Designing a nanobody against a glycerol dehydratase reactivase subunit

The target is a glycerol dehydratase reactivase beta/small subunit family protein from Oscillospiraceae: MRPVEQERPTIKVFVASGYGRPATLLMLLHGIEEESIPFQVLEEQKGDAVALAWEASHQSRLEVGLGLDHDKLALHFGKLEADHPLFVISARSPEEQVRAIGANAARLVKKLPFKPLERQEEVNR

The starting binder is this nanobody: DVQLVESGGGLVQPGGSLRLSCAASGRYIILPLMGWFRQAPGKAREFVVAINVFGRTYDAVSLEGRFTISRDNAKNTVYLQINSLRPEDTAVYYCASSVDSDSAMLDEPRGYDYWGQGTLVTVSS

This is the structural model for those sequences.
């Protein structure tokens, strides 16, 4: 374990076992980086995106977690109920939405307004 | 788990050039930070250069730009180009990586989570 002075608070990004979309993960990480909050990536985790995001938010000293699986990307906050994440989008969402959910993780830390990000079934359809 | 494997070391003449490679394998498909350290006989391991997943580089101040790092995210591989080799560059060169995007100690060995076994570079005098 690293010394305590080496432990910067980070957004935790948990990636499911067997995850095979590195370009999607990289785009999400670009979203976090553009908002200047450090992150840690932990791969080969057990669970679906929402469960991973919730667990990540509870391991994050910033209380912010992202979860990725083959189907969904999820953003969670440590004070929310496990089945009520802040955002869930398809893992196949356009790049700007993938980048935006990453940016929103950092904006949650900074208490800034979220970039627009809606689930398909909730958007005027 | 991550395995880092260096290659490309050997015996070179002063003024020559050498390219080292470090391939990362294992469960991680994205390593946020990768870098090179070196250890000359009887000396502490010292920082050479690092590169993050976005292509930003961090150089040791004393190395006068002779060391260039690059990265191929598709292959999880980093490269170290060493130019104008000098006898004092003789050392074992170690590849290292971190799961953190912004290690406060990126220029110190304790800022890195995984290490290769090293590759020996010998510059004849």

The site joins a target strand, from Phe39 to Glu44, with a helix bearing Leu25, Leu26, Leu29, His30 and Glu33. The binder's CDR1 loop lies mainly along the strand, CDR2 faces the helix, and CDR3 reaches both the strand and target Arg2 and Arg8. Numbering is sequential along each chain and follows no antibody scheme.

All structures, and all verdicts on whether a mutation strengthens, weakens or maintains binding, are computed rather than measured. Each variant is made from and compared with the parent sequence, meaning the best binder so far.

What does S103F do in CDR3? Predicted affinity increases greatly, and the mutation joins the parent sequence. Ser103 only grazes target Arg2, and Phe103 only grazes target Glu33, so direct contact explains little. The pose shifts, however. Binder Arg27 trades packing against target Glu44 for Leu42 and takes over from binder Ile30 in hydrogen bonding to target Glu43. Binder Ile29 reaches target Val15, while binder Pro32 leaves target Val41. The benefit may come from this reseating of CDR1.

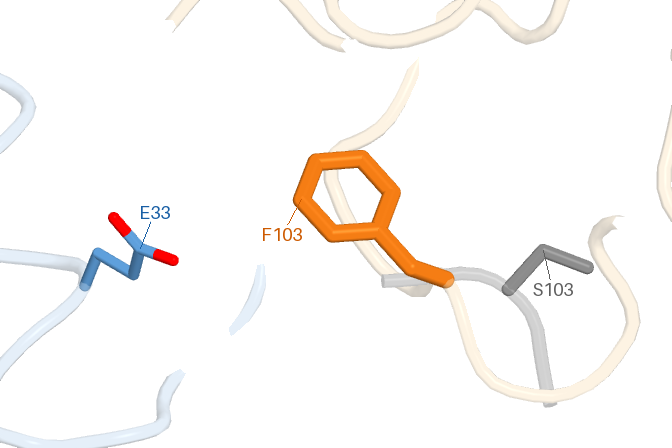
S103F beside target Glu33, with the old binder laid onto the new pose, the old side chain gray, the new one orange and the target blue. Throughout, dashed lines are the polar contacts of just the one model drawn; only those that persist from model to model count as bonds in the text.

How does L33A in CDR1 fare? It ranks far worse. Neither leucine nor alanine makes steady contact with the target, although binder Asp100 loses its contact with target Thr10. Leu33 may support the binding loops from within the nanobody, a job for which alanine would be too small.

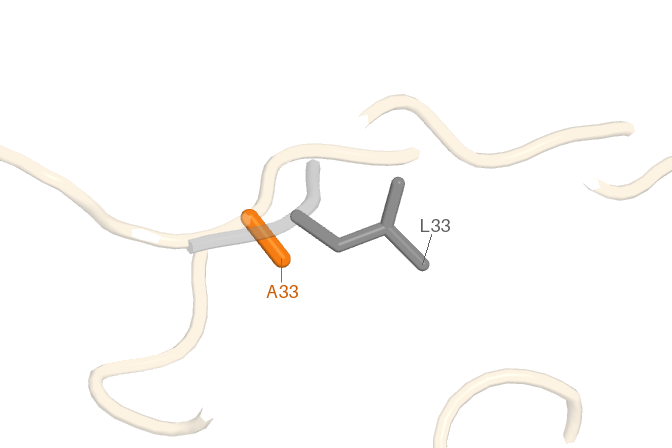
L33A, with no target residue close enough to draw.

What happens when V99Y puts a ring into CDR3? The variant is predicted to bind much more weakly. Val99 sits lightly against target Phe39 and Gln40, whereas Tyr99 rests against target Glu7 and Gln40. These contacts do not explain the loss, though a compact, branched side chain may better suit the shape of the loop.

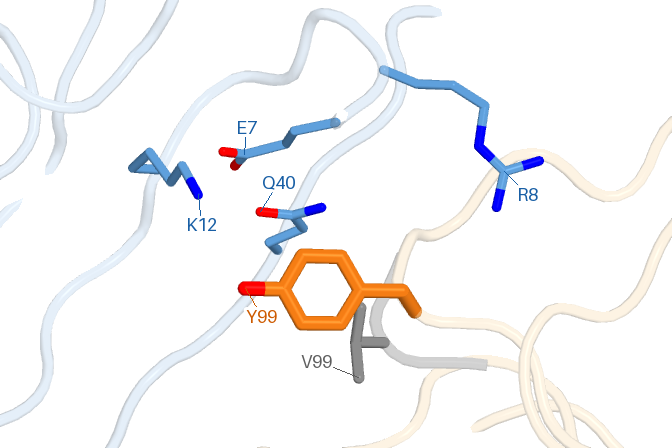
V99Y with target Glu7, Arg8, Lys12 and Gln40.

How does the complex respond to S101V in CDR3? The mutation is predicted to destabilize it severely. Ser101 lies against target Phe39, pairs with it backbone to backbone, and also hydrogen bonds to that backbone through its side chain. With valine, the binder cannot be placed reliably. Valine lacks the hydroxyl and adds bulk, probably a poor match for so close an approach.

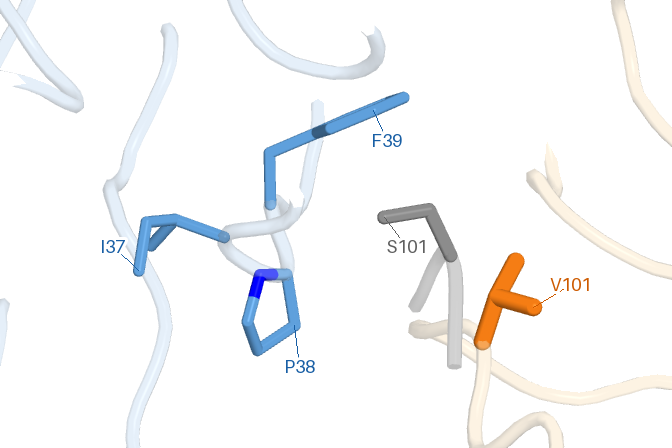
S101V with target Ile37, Pro38 and Phe39.

What is the effect of I30Y in CDR1? This variant is a better predicted binder and becomes the parent sequence. Ile30 contacts target Val41, and Tyr30 keeps that contact while extending to target Leu25 and Leu26. The larger ring appears to span the hydrophobic surface between strand and helix, shielding more of it from water.

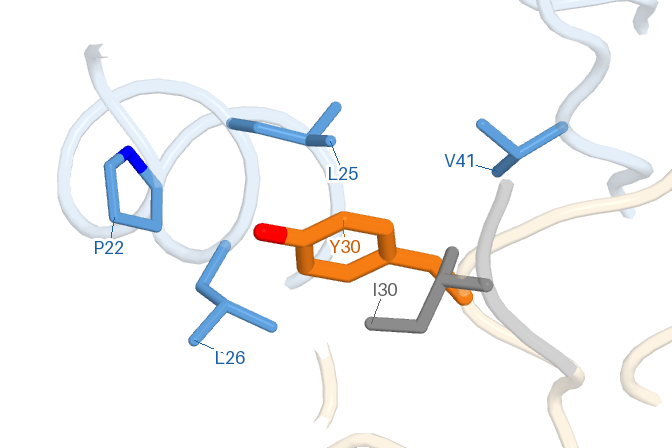
I30Y with target Pro22, Leu25, Leu26 and Val41.

What comes of adding a hydroxyl to CDR2 with F54Y? Predicted affinity decreases sharply. Phe54 nestles among target Leu29, His30, Glu33 and Phe39. Tyr54 gains target Leu26 and hydrogen bonds to target Glu33 and the backbone of Leu29 and His30, but it loses Phe39. The new bonds may not repay the cost of burying a polar group and changing how the ring sits.

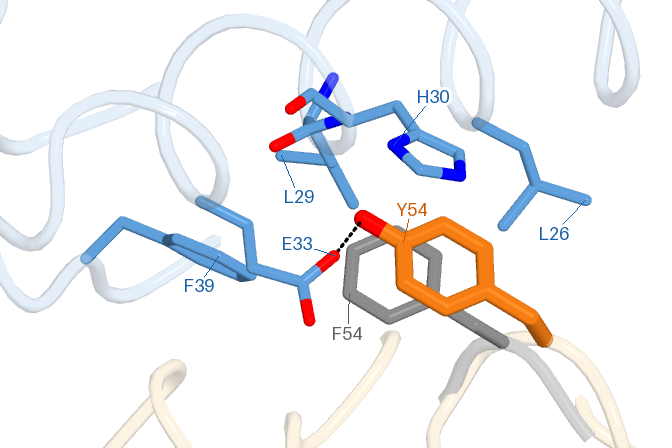
F54Y with target Leu26, Leu29, His30, Glu33 and Phe39.

Does removing a CDR3 charge with D107S matter? The variant ranks about the same, and the parent sequence keeps Asp107. Neither residue touches the target consistently, which fits a position that contributes little to the interface.

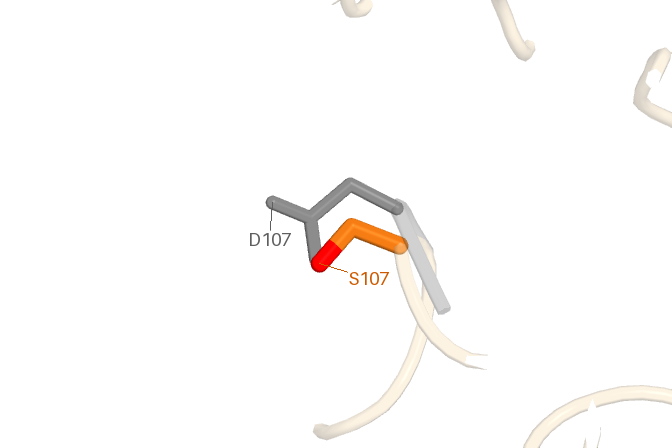
D107S, with no target residue near enough to show.

What if F54E brings an acid into CDR2? The result is a far poorer predicted binder, with no trustworthy pose. Glutamate removes the ring that lies against target Leu29 and Phe39. In the parent's arrangement it would also place a negative charge near target Glu33, so both lost packing and repulsion are plausible causes.

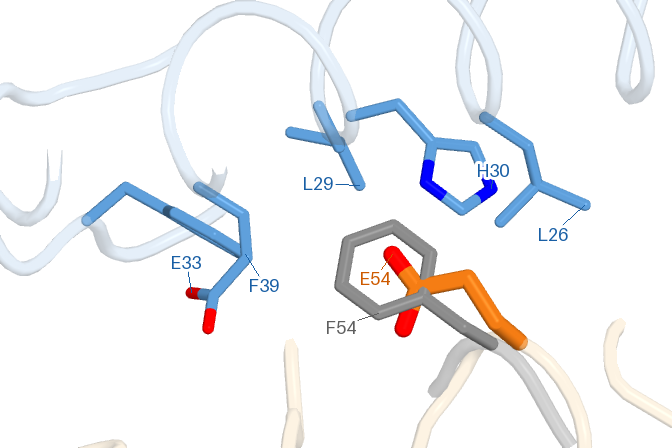
F54E laid onto the parent's pose, with target Leu26, Leu29, His30, Glu33 and Phe39.

Where does S101E in CDR3 rank? It ranks far worse, and its position on the target is uncertain. Glutamate cannot donate the side-chain hydrogen bond that serine gives to the backbone of target Phe39. Like valine, it is larger and has no hydroxyl, suggesting that this position calls for a small donor.

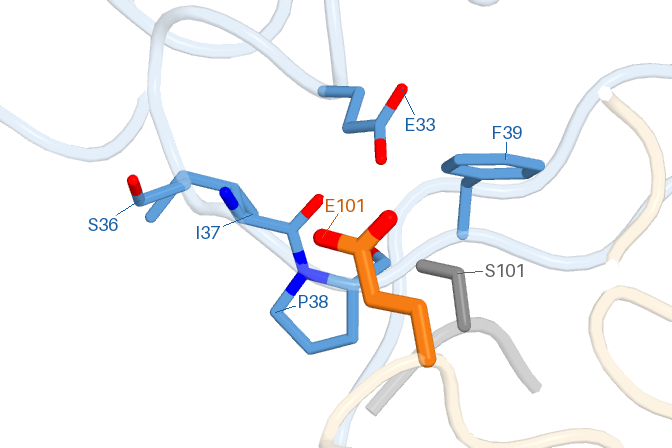
S101E with target Glu33, Ser36, Ile37, Pro38 and Phe39.

How does I29M, an exchange of hydrophobic residues in CDR1, turn out? It is predicted to bind more weakly. Met29 preserves the backbone hydrogen bond with target Val41 and the packing against Val41 and Glu43, but it lacks isoleucine's contact with target Val15. The branched side chain probably fills this spot better than a flexible, unbranched one.

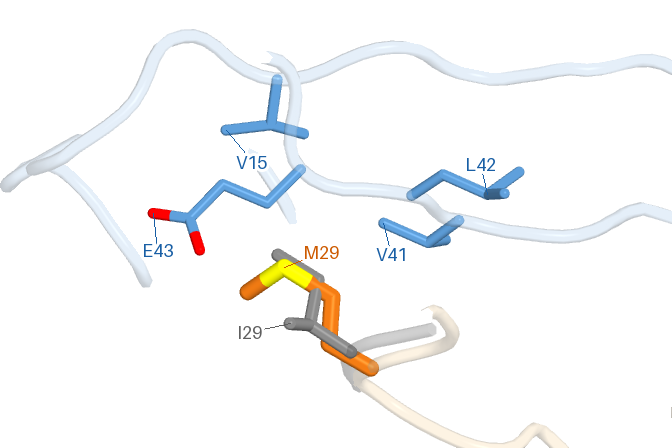
I29M with target Val15, Val41, Leu42 and Glu43.

What follows when D102G removes a side chain from CDR3? Predicted affinity is essentially unchanged, and Asp102 stays. Its salt bridge with target Arg8 gives way to a hydrogen bond between the glycine backbone and the same arginine. Either the new bond compensates or the salt bridge is worth little to begin with.

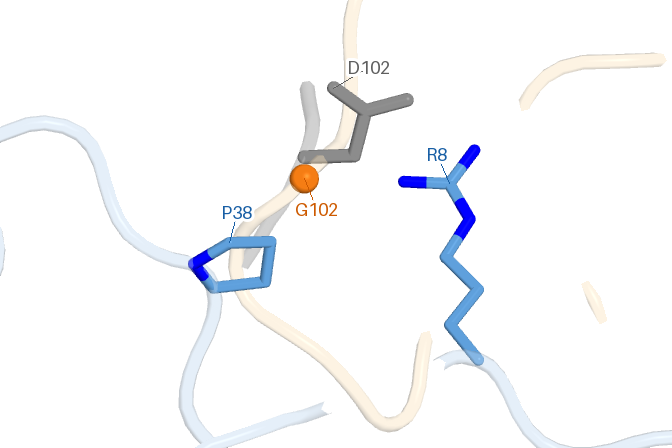
D102G with target Arg8 and Pro38.

What does Y28D do in CDR1? It is predicted to destabilize the complex greatly. Tyr28 lies across target Gln40 and Leu42, while the shorter Asp28 merely brushes these residues and Val41. A small charged group is probably a poor cover for this face of the strand, particularly its leucine.

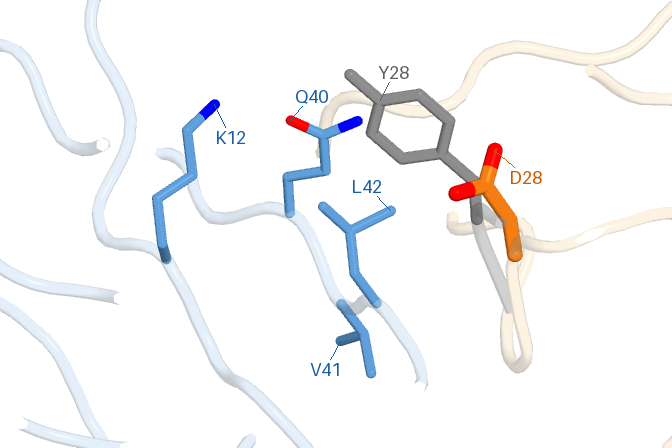
Y28D with target Lys12, Gln40, Val41 and Leu42.

How does Y30R in CDR1 compare with the parent sequence? It is a much poorer predicted binder, and no dependable pose emerges. Tyr30 contacts target Leu25, Leu26 and Val41, all hydrophobic. Arginine has the length to reach them, but its charge probably suits that surface less than either tyrosine or the earlier isoleucine does.

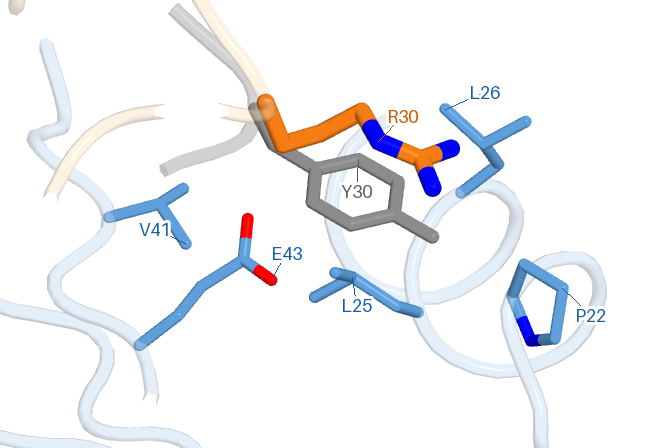
Y30R with target Pro22, Leu25, Leu26, Val41 and Glu43.

What happens when Y28F takes a hydroxyl out of CDR1? Predicted affinity decreases steeply, and the binding mode becomes uncertain. Phenylalanine retains a ring that could lie on target Gln40 and Leu42, and Tyr28 shows no hydrogen bond to the target, so the contacts leave this unexplained. Together with Y28D, it suggests that the whole tyrosine matters.

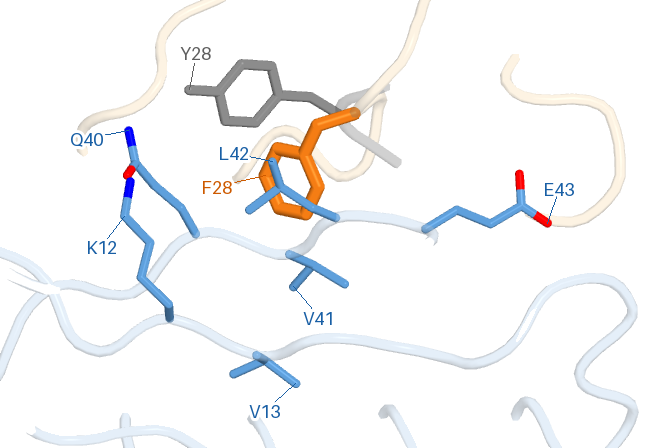
Y28F laid onto the parent's pose, with target Lys12, Val13 and Gln40 through Glu43.

How does a positive charge in CDR2, from F54K, fare? This variant is predicted to bind far more weakly and has no reliable pose. Lysine could in principle pair with target Glu33, but it offers no flat ring to target Leu29 and Phe39. Tyrosine, glutamate and lysine all add polarity here, so the pocket seems to prefer a wholly nonpolar side chain.

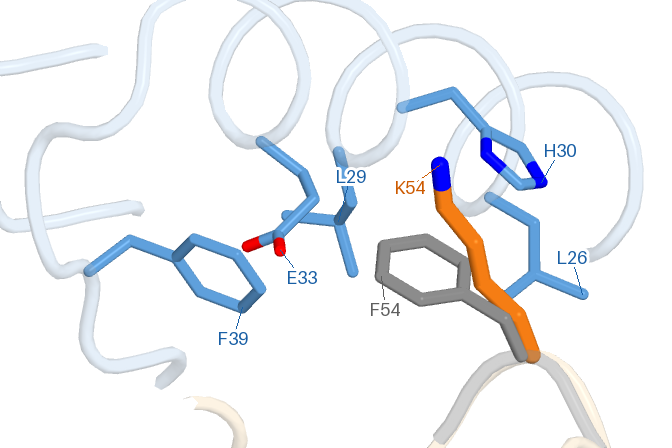
F54K laid onto the parent's pose, with target Leu26, Leu29, His30, Glu33 and Phe39.

What about V53F, next door in CDR2? It ranks far worse. Val53 makes only glancing contact with target Leu26 and Phe39, and with phenylalanine the complex cannot be modelled with confidence. Light contact need not mean spare room, and the ring may crowd the target or neighboring binder Phe54.

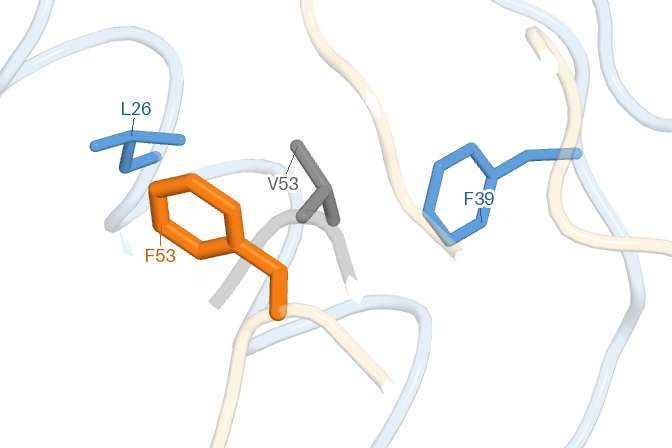
V53F with target Leu26 and Phe39.

What does S98R in CDR3 change? The variant is predicted to bind more tightly and becomes the parent sequence. Ser98 just reaches target Arg2, whereas Arg98 lies near target Arg8. Like charges ordinarily repel, so the contacts do not account for the gain. An effect on the conformation of CDR3 is one possibility.

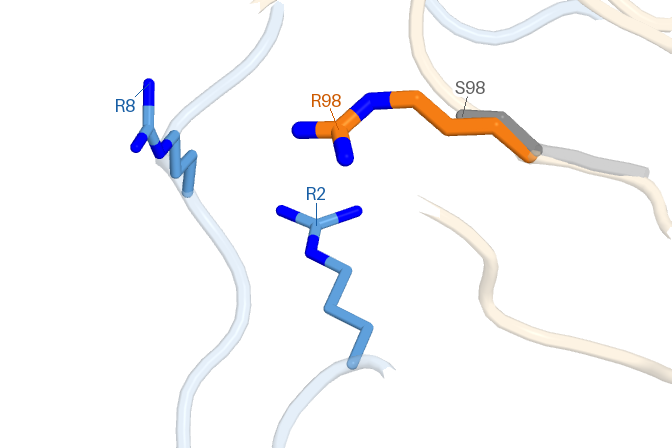
S98R with target Arg2 and Arg8.

Does enlarging a CDR3 side chain with A104L make a difference? Predicted affinity stays about level, and Ala104 is retained. Neither residue holds a lasting contact with the target in this pose, so the added hydrophobic surface apparently goes unused.

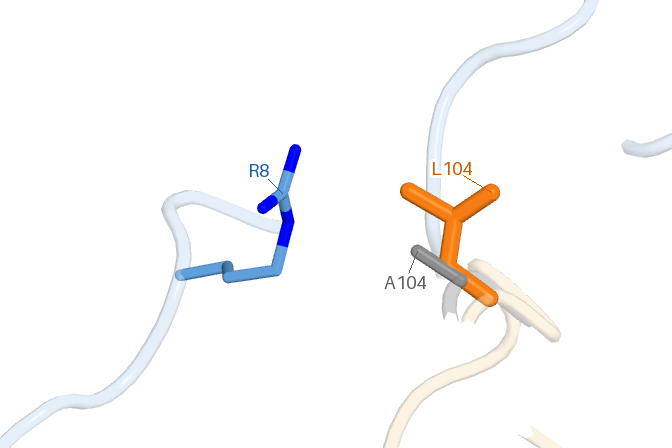
A104L with target Arg8.

The best design overall is I30Y+S98R+S103F, a far better predicted binder than the start, with a confidently modelled interface: DVQLVESGGGLVQPGGSLRLSCAASGRYIYLPLMGWFRQAPGKAREFVVAINVFGRTYDAVSLEGRFTISRDNAKNTVYLQINSLRPEDTAVYYCASRVDSDFAMLDEPRGYDYWGQGTLVTVSS

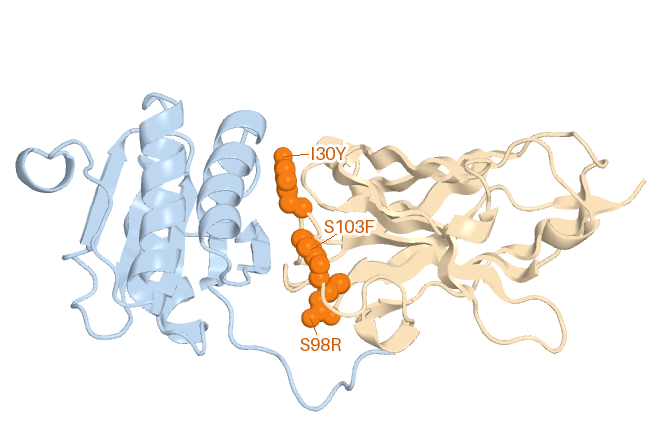
The whole final complex, with the target pale blue, the binder pale orange and the side chains that differ from the start as orange spheres.

Against this target, the predictions favor a binder that pairs with the strand's backbone and covers the hydrophobic surface beside it. Binder Arg27, Ile29 and Ser101 make the backbone hydrogen bonds, to target Glu43, Val41 and Phe39 respectively. Arg27 adds a salt bridge to target Glu44 and a hydrogen bond to target Gln59, while binder Asp100 rests against target Thr10 and Gln40.

The favored binder side chains are tyrosine at 28 over the strand, branched isoleucine at 29 against target Val15, tyrosine at 30 bridging strand and helix, nonpolar phenylalanine at 54 between the helix and target Phe39, and a small hydrogen bond donor, serine, at 101. Phe103 and Arg98 are favored too, for reasons their own contacts do not reveal.

The predictions argue against arginine at binder position 30, polar groups at 54, bulkier residues at 53, 99 and 101, aspartate or even phenylalanine at 28, methionine at 29, and trimming Leu33 to alanine. Binder positions 102, 104 and 107 each tolerate the mutation tried there, with no clear predicted benefit.